Student: What are the two sequences?

Tutor: The target is a Uma2 family endonuclease from the Terrabacteria group: MFDSEPEPDIAIIRGKIRDYLHRHPGPADIGLVIEVAHASLAYDQTVKKRLYAAAKIPVYWIINLVNNQVEVYTEPTGTGRNATNQQEQIYGVNDEVRVVIDGRSLAIISAKEILP

The starting binder is a nanobody: QVQLQESGGGLVQAGGSLRLSCAASGRTESLHAMGWFRKAPGKEREFVAAILLLVGLKYYADSVKGRFAFSRDNAKNTVYLQMNSLKPEDTAVYYCVAHSSKYIFLPDPDGYDYWGQGTQVTVSS

Student: Where do they meet?

Tutor: The binder's CDR3 runs along the target strand around Ala11 and reaches Lys16, Ile17, Arg18 and Tyr20. CDR2 covers a hydrophobic patch including target Ile10, Ile34, Val99 and Ile109. Numbering is sequential along each chain, with no antibody scheme. All structures and outcomes here are computed, and none is measured.

Student: In the binder's CDR3, Lys102 pairs with target Glu7, and Leu106 touches Ile12. Would lysine 102 to arginine with leucine 106 to isoleucine leave binding unaffected?

Tutor: No, predicted binding rises, making this the running best. Arg102 loses the salt bridge but keeps hydrogen bonds to the Pro8 and Ala11 backbone, while Ile106 still meets Ile12. These contacts don't explain the gain.

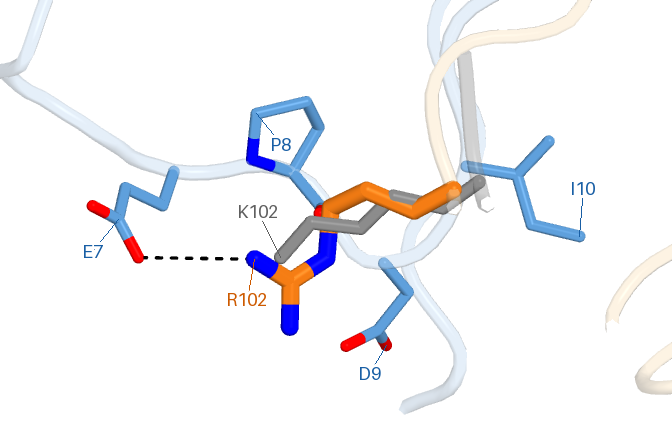
Lysine 102 to arginine near target Glu7 and Pro8, with the old side chain gray, the new orange and target residues blue. Dashes in these pictures mark polar contacts in a single prediction; some don't hold up in repeat predictions, and the text doesn't count them.

Student: Next come glutamate 29 to phenylalanine, valine 55 to isoleucine, leucine 57 to phenylalanine and tyrosine 103 to leucine. Glu29 has no regular partner, Val55 and Leu57 sit on the hydrophobic patch, and Tyr103 touches Phe2, Pro8, Ala11 and Ile13. Better or worse than the running best?

Tutor: Neither; the prediction is about the same. Ile55 and Phe57 find new hydrophobic partners, but Leu103 keeps only Ile13, so gains and losses may cancel.

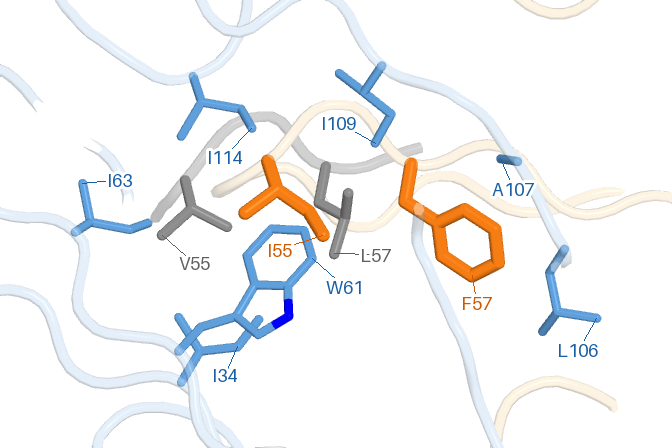
Valine 55 to isoleucine and leucine 57 to phenylalanine near target Ile34, Trp61 and Ile109.

Student: Leu54 rests on target Asp9, Ile10 and Val36, Tyr59 on Val99 and Leu106, and Ile106 on Ile12. Do leucine 54 to asparagine, tyrosine 59 to threonine and isoleucine 106 to valine leave binding intact?

Tutor: No, they impair predicted binding. Asn54 and Thr59 hydrogen-bond to the target backbone, while Val106 only grazes Ile12. The new bonds probably cannot repay the lost packing.

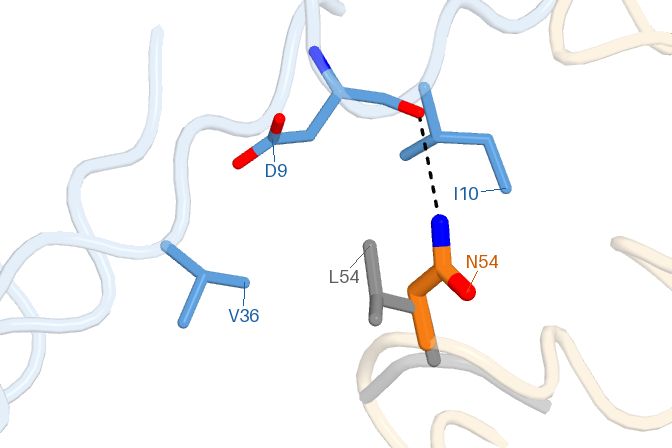
Leucine 54 to asparagine near target Asp9, Ile10 and Val36.

Student: What verdict would you give tyrosine 103 to isoleucine with aspartate 108 to tyrosine? Tyr103 covers Ala11 and Ile13, among others; Asp108 touches Lys16 and hydrogen-bonds to the Ile17 backbone.

Tutor: Very unfavourable; predicted binding falls steeply. Both replacements make only glancing contact, and the binder's Asp110 loses its salt bridge to Arg18. The loop's polar anchoring seems to loosen.

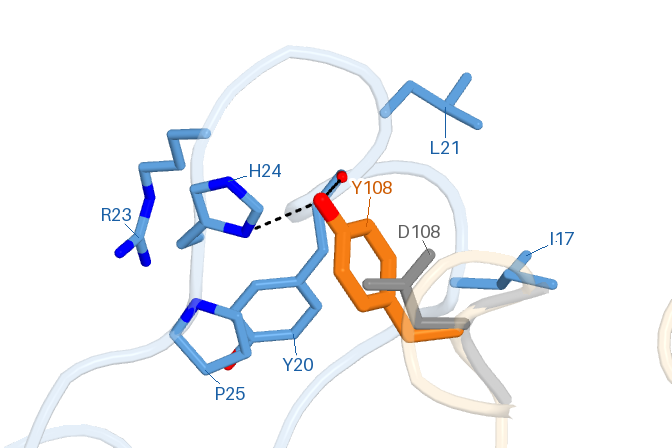
Aspartate 108 to tyrosine near target Ile17 and Tyr20, with the old binder laid onto the new pose.

Student: Take leucine 54 to lysine, lysine 58 to alanine, serine 100 to proline and proline 107 to leucine. Leu54 touches Ile10 and Val36, Lys58 pairs with Glu113, and the others have no stable partner. Gain, loss or wash?

Tutor: A predicted wash. Lys54 just brushes Ile10 and the salt bridge goes, but the binder's Val55 and Leu57 find new hydrophobic contacts, perhaps compensating.

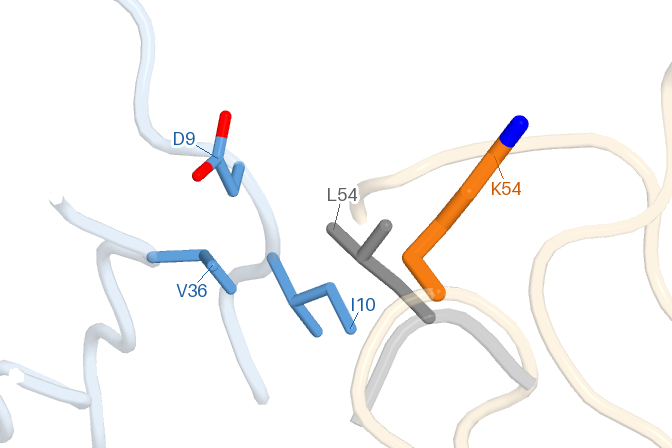
Leucine 54 to lysine near target Asp9, Ile10 and Val36.

Student: Would leucine 54 to tyrosine with tyrosine 103 to valine, changing the residues over Ile10 and Ile13 respectively, leave binding unaffected?

Tutor: No, predicted binding drops sharply. No reliable pose emerges, so there are no contacts to explain why.

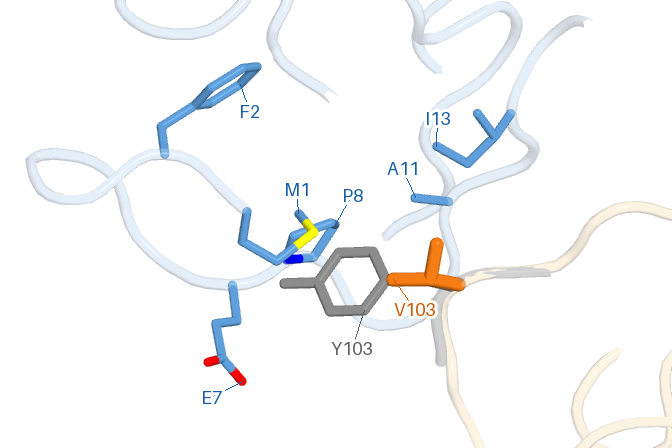
Tyrosine 103 to valine near target Phe2, Pro8, Ala11 and Ile13.

Student: How about tyrosine 103 to proline, isoleucine 104 to tyrosine and glycine 111 to valine? Tyr103 touches Ala11 and Ile13, Ile104 pairs with their backbone, and Gly111 grazes Ile17. Better or worse?

Tutor: Far worse in the prediction, and the binder cannot be placed with confidence. Proline may distort the strand pairing, though this mutant doesn't isolate it.

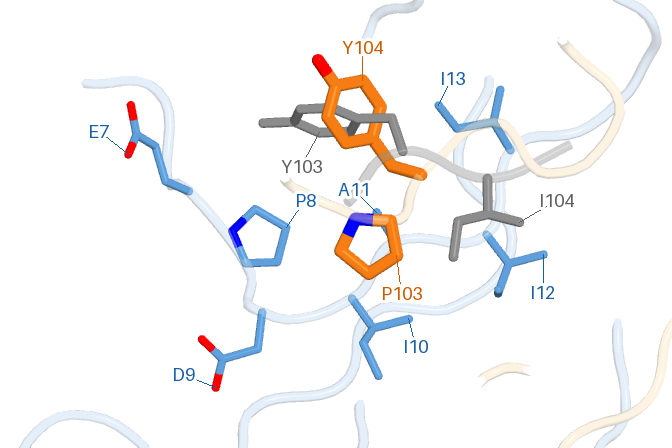
Tyrosine 103 to proline and isoleucine 104 to tyrosine near target Ala11, Ile12 and Ile13.

Student: Val55 touches Ile10 and Ile34; Arg102 bonds to the Pro8 and Ala11 backbone. Do valine 55 to methionine and arginine 102 to methionine leave binding intact?

Tutor: No, predicted binding suffers badly. Met55 keeps those contacts and adds Ile114, but Met102 loses the Pro8 hydrogen bond. Removing a positive charge beside acidic Glu7 and Asp9 may be costly.

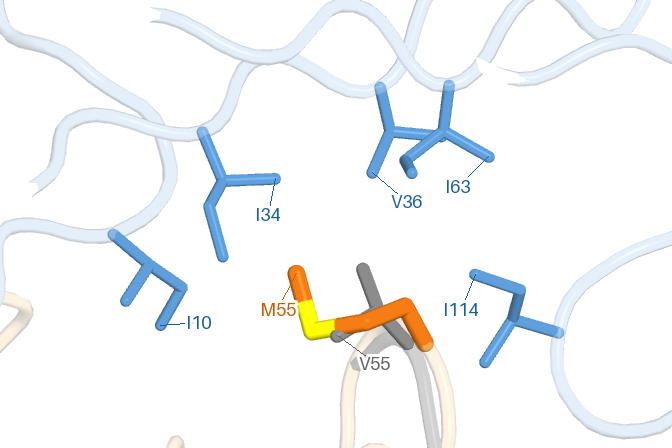
Valine 55 to methionine near target Ile10, Ile34 and Ile114.

Student: Your verdict on histidine 99 to asparagine, serine 100 to proline and arginine 102 to lysine? Only Arg102 has steady contacts, with Pro8 and Ala11.

Tutor: Neutral; predicted binding is flat. Lys102 keeps both hydrogen bonds and pairs with Glu7, suggesting that either positive residue serves.

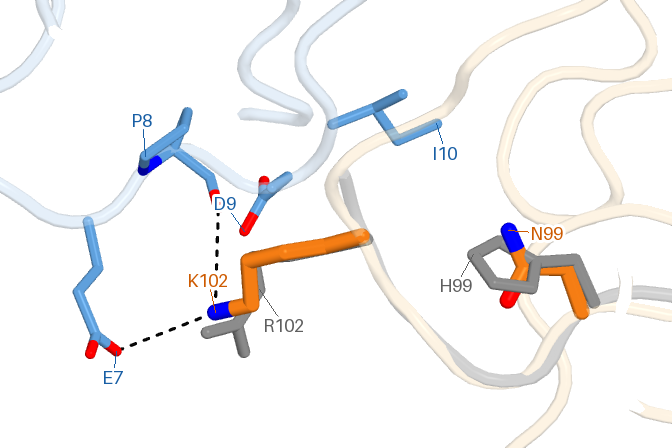
Arginine 102 to lysine and histidine 99 to asparagine, with target Glu7, Pro8 and Asp9.

Student: Consider histidine 32 to lysine, leucine 52 to isoleucine and glycine 56 to serine. His32, in CDR1, grazes Asp9, Leu52 touches Ile10 and Ile12, and Gly56 skims Glu113. Gain, loss or wash?

Tutor: A predicted gain, and the new running best. Ile52 keeps its partners and Ser56 still skims Glu113, while Lys32 and the binder's Ile104 now lie against Ile10. Better coverage there may help.

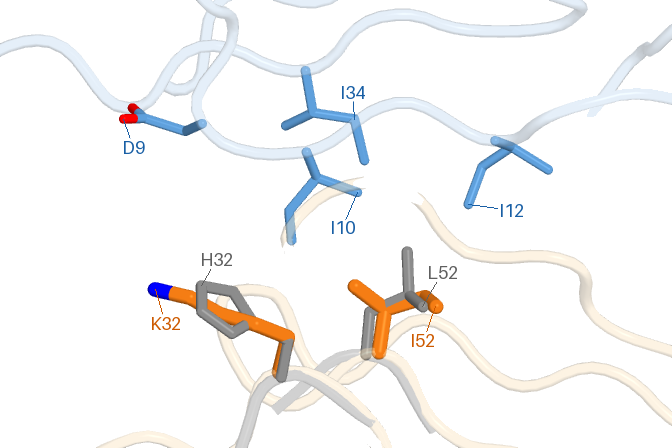
Leucine 52 to isoleucine and histidine 32 to lysine near target Asp9, Ile10 and Ile12.

Student: Would isoleucine 52 to arginine, leucine 54 to phenylalanine, valine 55 to isoleucine and lysine 58 to leucine leave binding unaffected? Ile52 and Leu54 touch Ile10, Val55 meets Ile34, and Lys58 pairs with Glu113.

Tutor: No, predicted binding drops. The pose shifts, Arg52 loses Ile12, Phe54 finds no lasting contact, and the salt bridge disappears. The bulkier residues may fit this patch poorly.

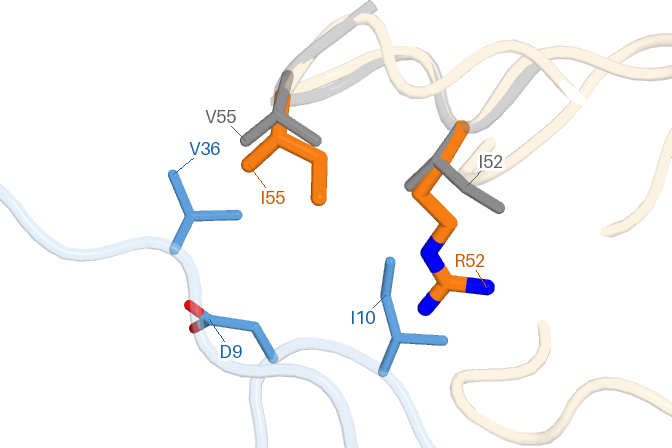
Valine 55 to isoleucine and isoleucine 52 to arginine near target Ile10 and Val36, with the old binder laid onto the new pose.

Student: Now valine 55 to isoleucine, leucine 57 to phenylalanine, tyrosine 103 to leucine and phenylalanine 105 to tyrosine. Val55 touches Ile34, Leu57 meets Trp61 and Ile109, Tyr103 covers Ala11 and Ile13, and Phe105 contacts Ile13, Lys16, Ile17 and Tyr20. Better or worse?

Tutor: Predicted to be better, so this becomes the running best. Ile55 reaches Trp61, Phe57 spreads across target Ile12, Val99, Leu106, Ala107 and Ile109, Leu103 holds Ile13, and Tyr105 keeps the same partners. Fuller packing is plausible, but three of these substitutions appeared in an earlier neutral mutant, so Tyr105 or the changed background may matter.

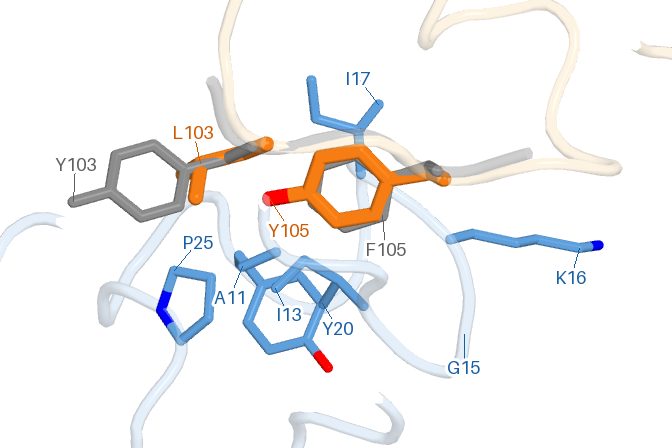
Phenylalanine 105 to tyrosine and tyrosine 103 to leucine near target Ile13, Lys16, Ile17 and Tyr20.

Student: Do lysine 32 to histidine, isoleucine 55 to phenylalanine, tyrosine 105 to leucine and aspartate 110 to isoleucine leave binding intact? Their partners include Ile10, Trp61, Tyr20 and Arg18, respectively.

Tutor: No, predicted binding is much weaker, without a trustworthy pose. Losing an aromatic ring and a salt bridge together could contribute.

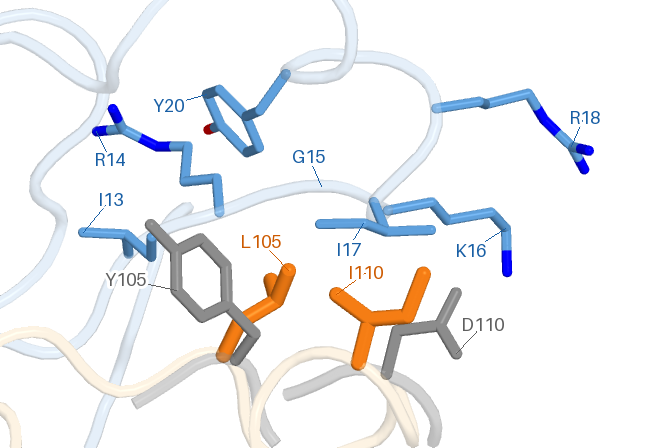
Tyrosine 105 to leucine and aspartate 110 to isoleucine near target Ile17, Arg18 and Tyr20.

Student: Your verdict on isoleucine 55 to leucine, tyrosine 59 to tryptophan, aspartate 108 to asparagine and aspartate 110 to tyrosine? Ile55 touches Ile34, Trp61 and Ile114, Tyr59 meets target Leu106, and the aspartates engage Lys16, Ile17 and Arg18.

Tutor: Strongly unfavourable in the prediction. The pose moves and Trp59 gains contacts, but Leu55 keeps only Ile34. The Ile17 hydrogen bond and Arg18 salt bridge vanish, suggesting that extra packing cannot replace acids facing this basic stretch.

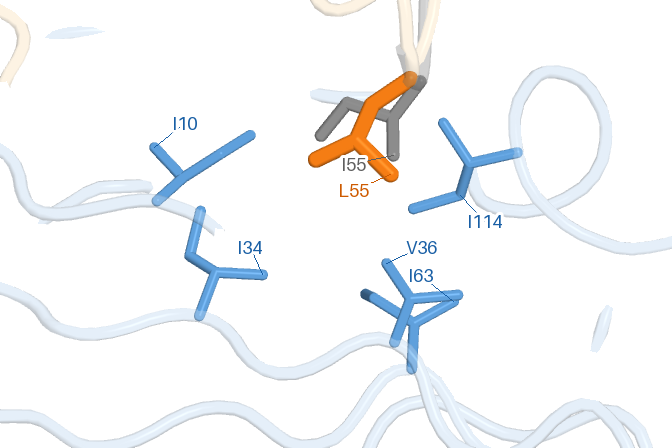
Isoleucine 55 to leucine near target Ile34 and Ile114, with the old binder laid onto the new pose.

Student: Take isoleucine 55 to valine, phenylalanine 57 to leucine, histidine 99 to leucine and isoleucine 106 to leucine. Ile55 and Phe57 cover the hydrophobic patch, His99 has no steady partner, and Ile106 touches Ile12. Gain, loss or wash?

Tutor: A predicted loss. Val55 trades Trp61 for Ile63, and Leu57 keeps only Val99 and Ile109. Thinner coverage of the patch is a likely cause.

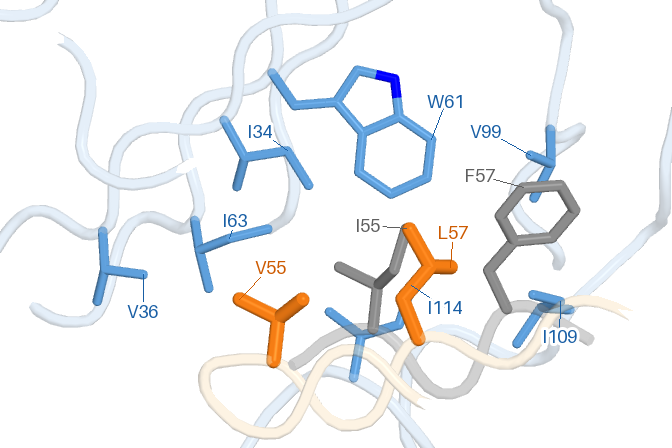
Phenylalanine 57 to leucine and isoleucine 55 to valine near target Trp61, Val99 and Ile109.

Student: Would leucine 54 to phenylalanine, isoleucine 55 to methionine, tyrosine 59 to leucine and arginine 102 to leucine leave binding unaffected? The first three touch target Ile10, Trp61 and Leu106 respectively, and Arg102 now pairs with Glu7.

Tutor: No, predicted binding plunges, and the pose is unresolved. Position 102 again loses its charge, but methionine also recurs at 55, so the blame stays uncertain.

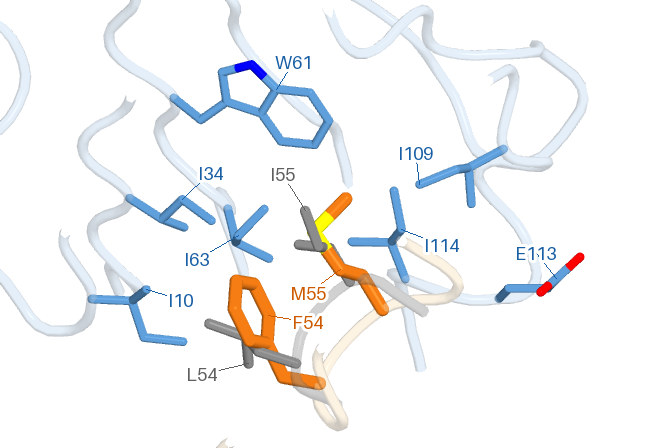
Isoleucine 55 to methionine and leucine 54 to phenylalanine near target Ile10, Ile34 and Trp61, laid onto the earlier design's pose.

Student: Which design is best overall?

Tutor: The one carrying Lys32, Ile52, Ile55, Ser56, Phe57, Arg102, Leu103, Tyr105 and Ile106. It is predicted to bind far better than the start, with moderate confidence in its interface: QVQLQESGGGLVQAGGSLRLSCAASGRTESLKAMGWFRKAPGKEREFVAAIILLISFKYYADSVKGRFAFSRDNAKNTVYLQMNSLKPEDTAVYYCVAHSSRLIYIPDPDGYDYWGQGTQVTVSS

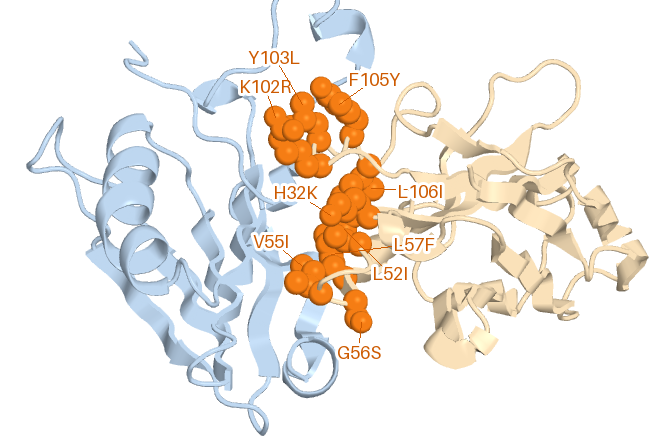
The whole final complex, with the target pale blue, the binder pale orange and side chains that differ from the start as orange spheres.

Student: So what does this target want from a binder?

Tutor: The predictions favour a CDR3 that pairs its backbone with target Ala11 and Ile13 through positions 102 and 104. Around that, they favour arginine or lysine at 102 near Glu7, leucine or tyrosine at 103, an aromatic ring at 105 against Tyr20, and aspartates at 108 and 110 facing Lys16 through Arg18. Leu54, Ile55 and Phe57 suit the hydrophobic patch, with Lys32 and Ile106 meeting Ile10 and Ile12.

They disfavour uncharged residues at 102, losing those aspartates, aromatic rings at 54, methionine, leucine or phenylalanine at 55, and valine, isoleucine or proline at 103. Every mutant combines substitutions, so each preference remains an inference.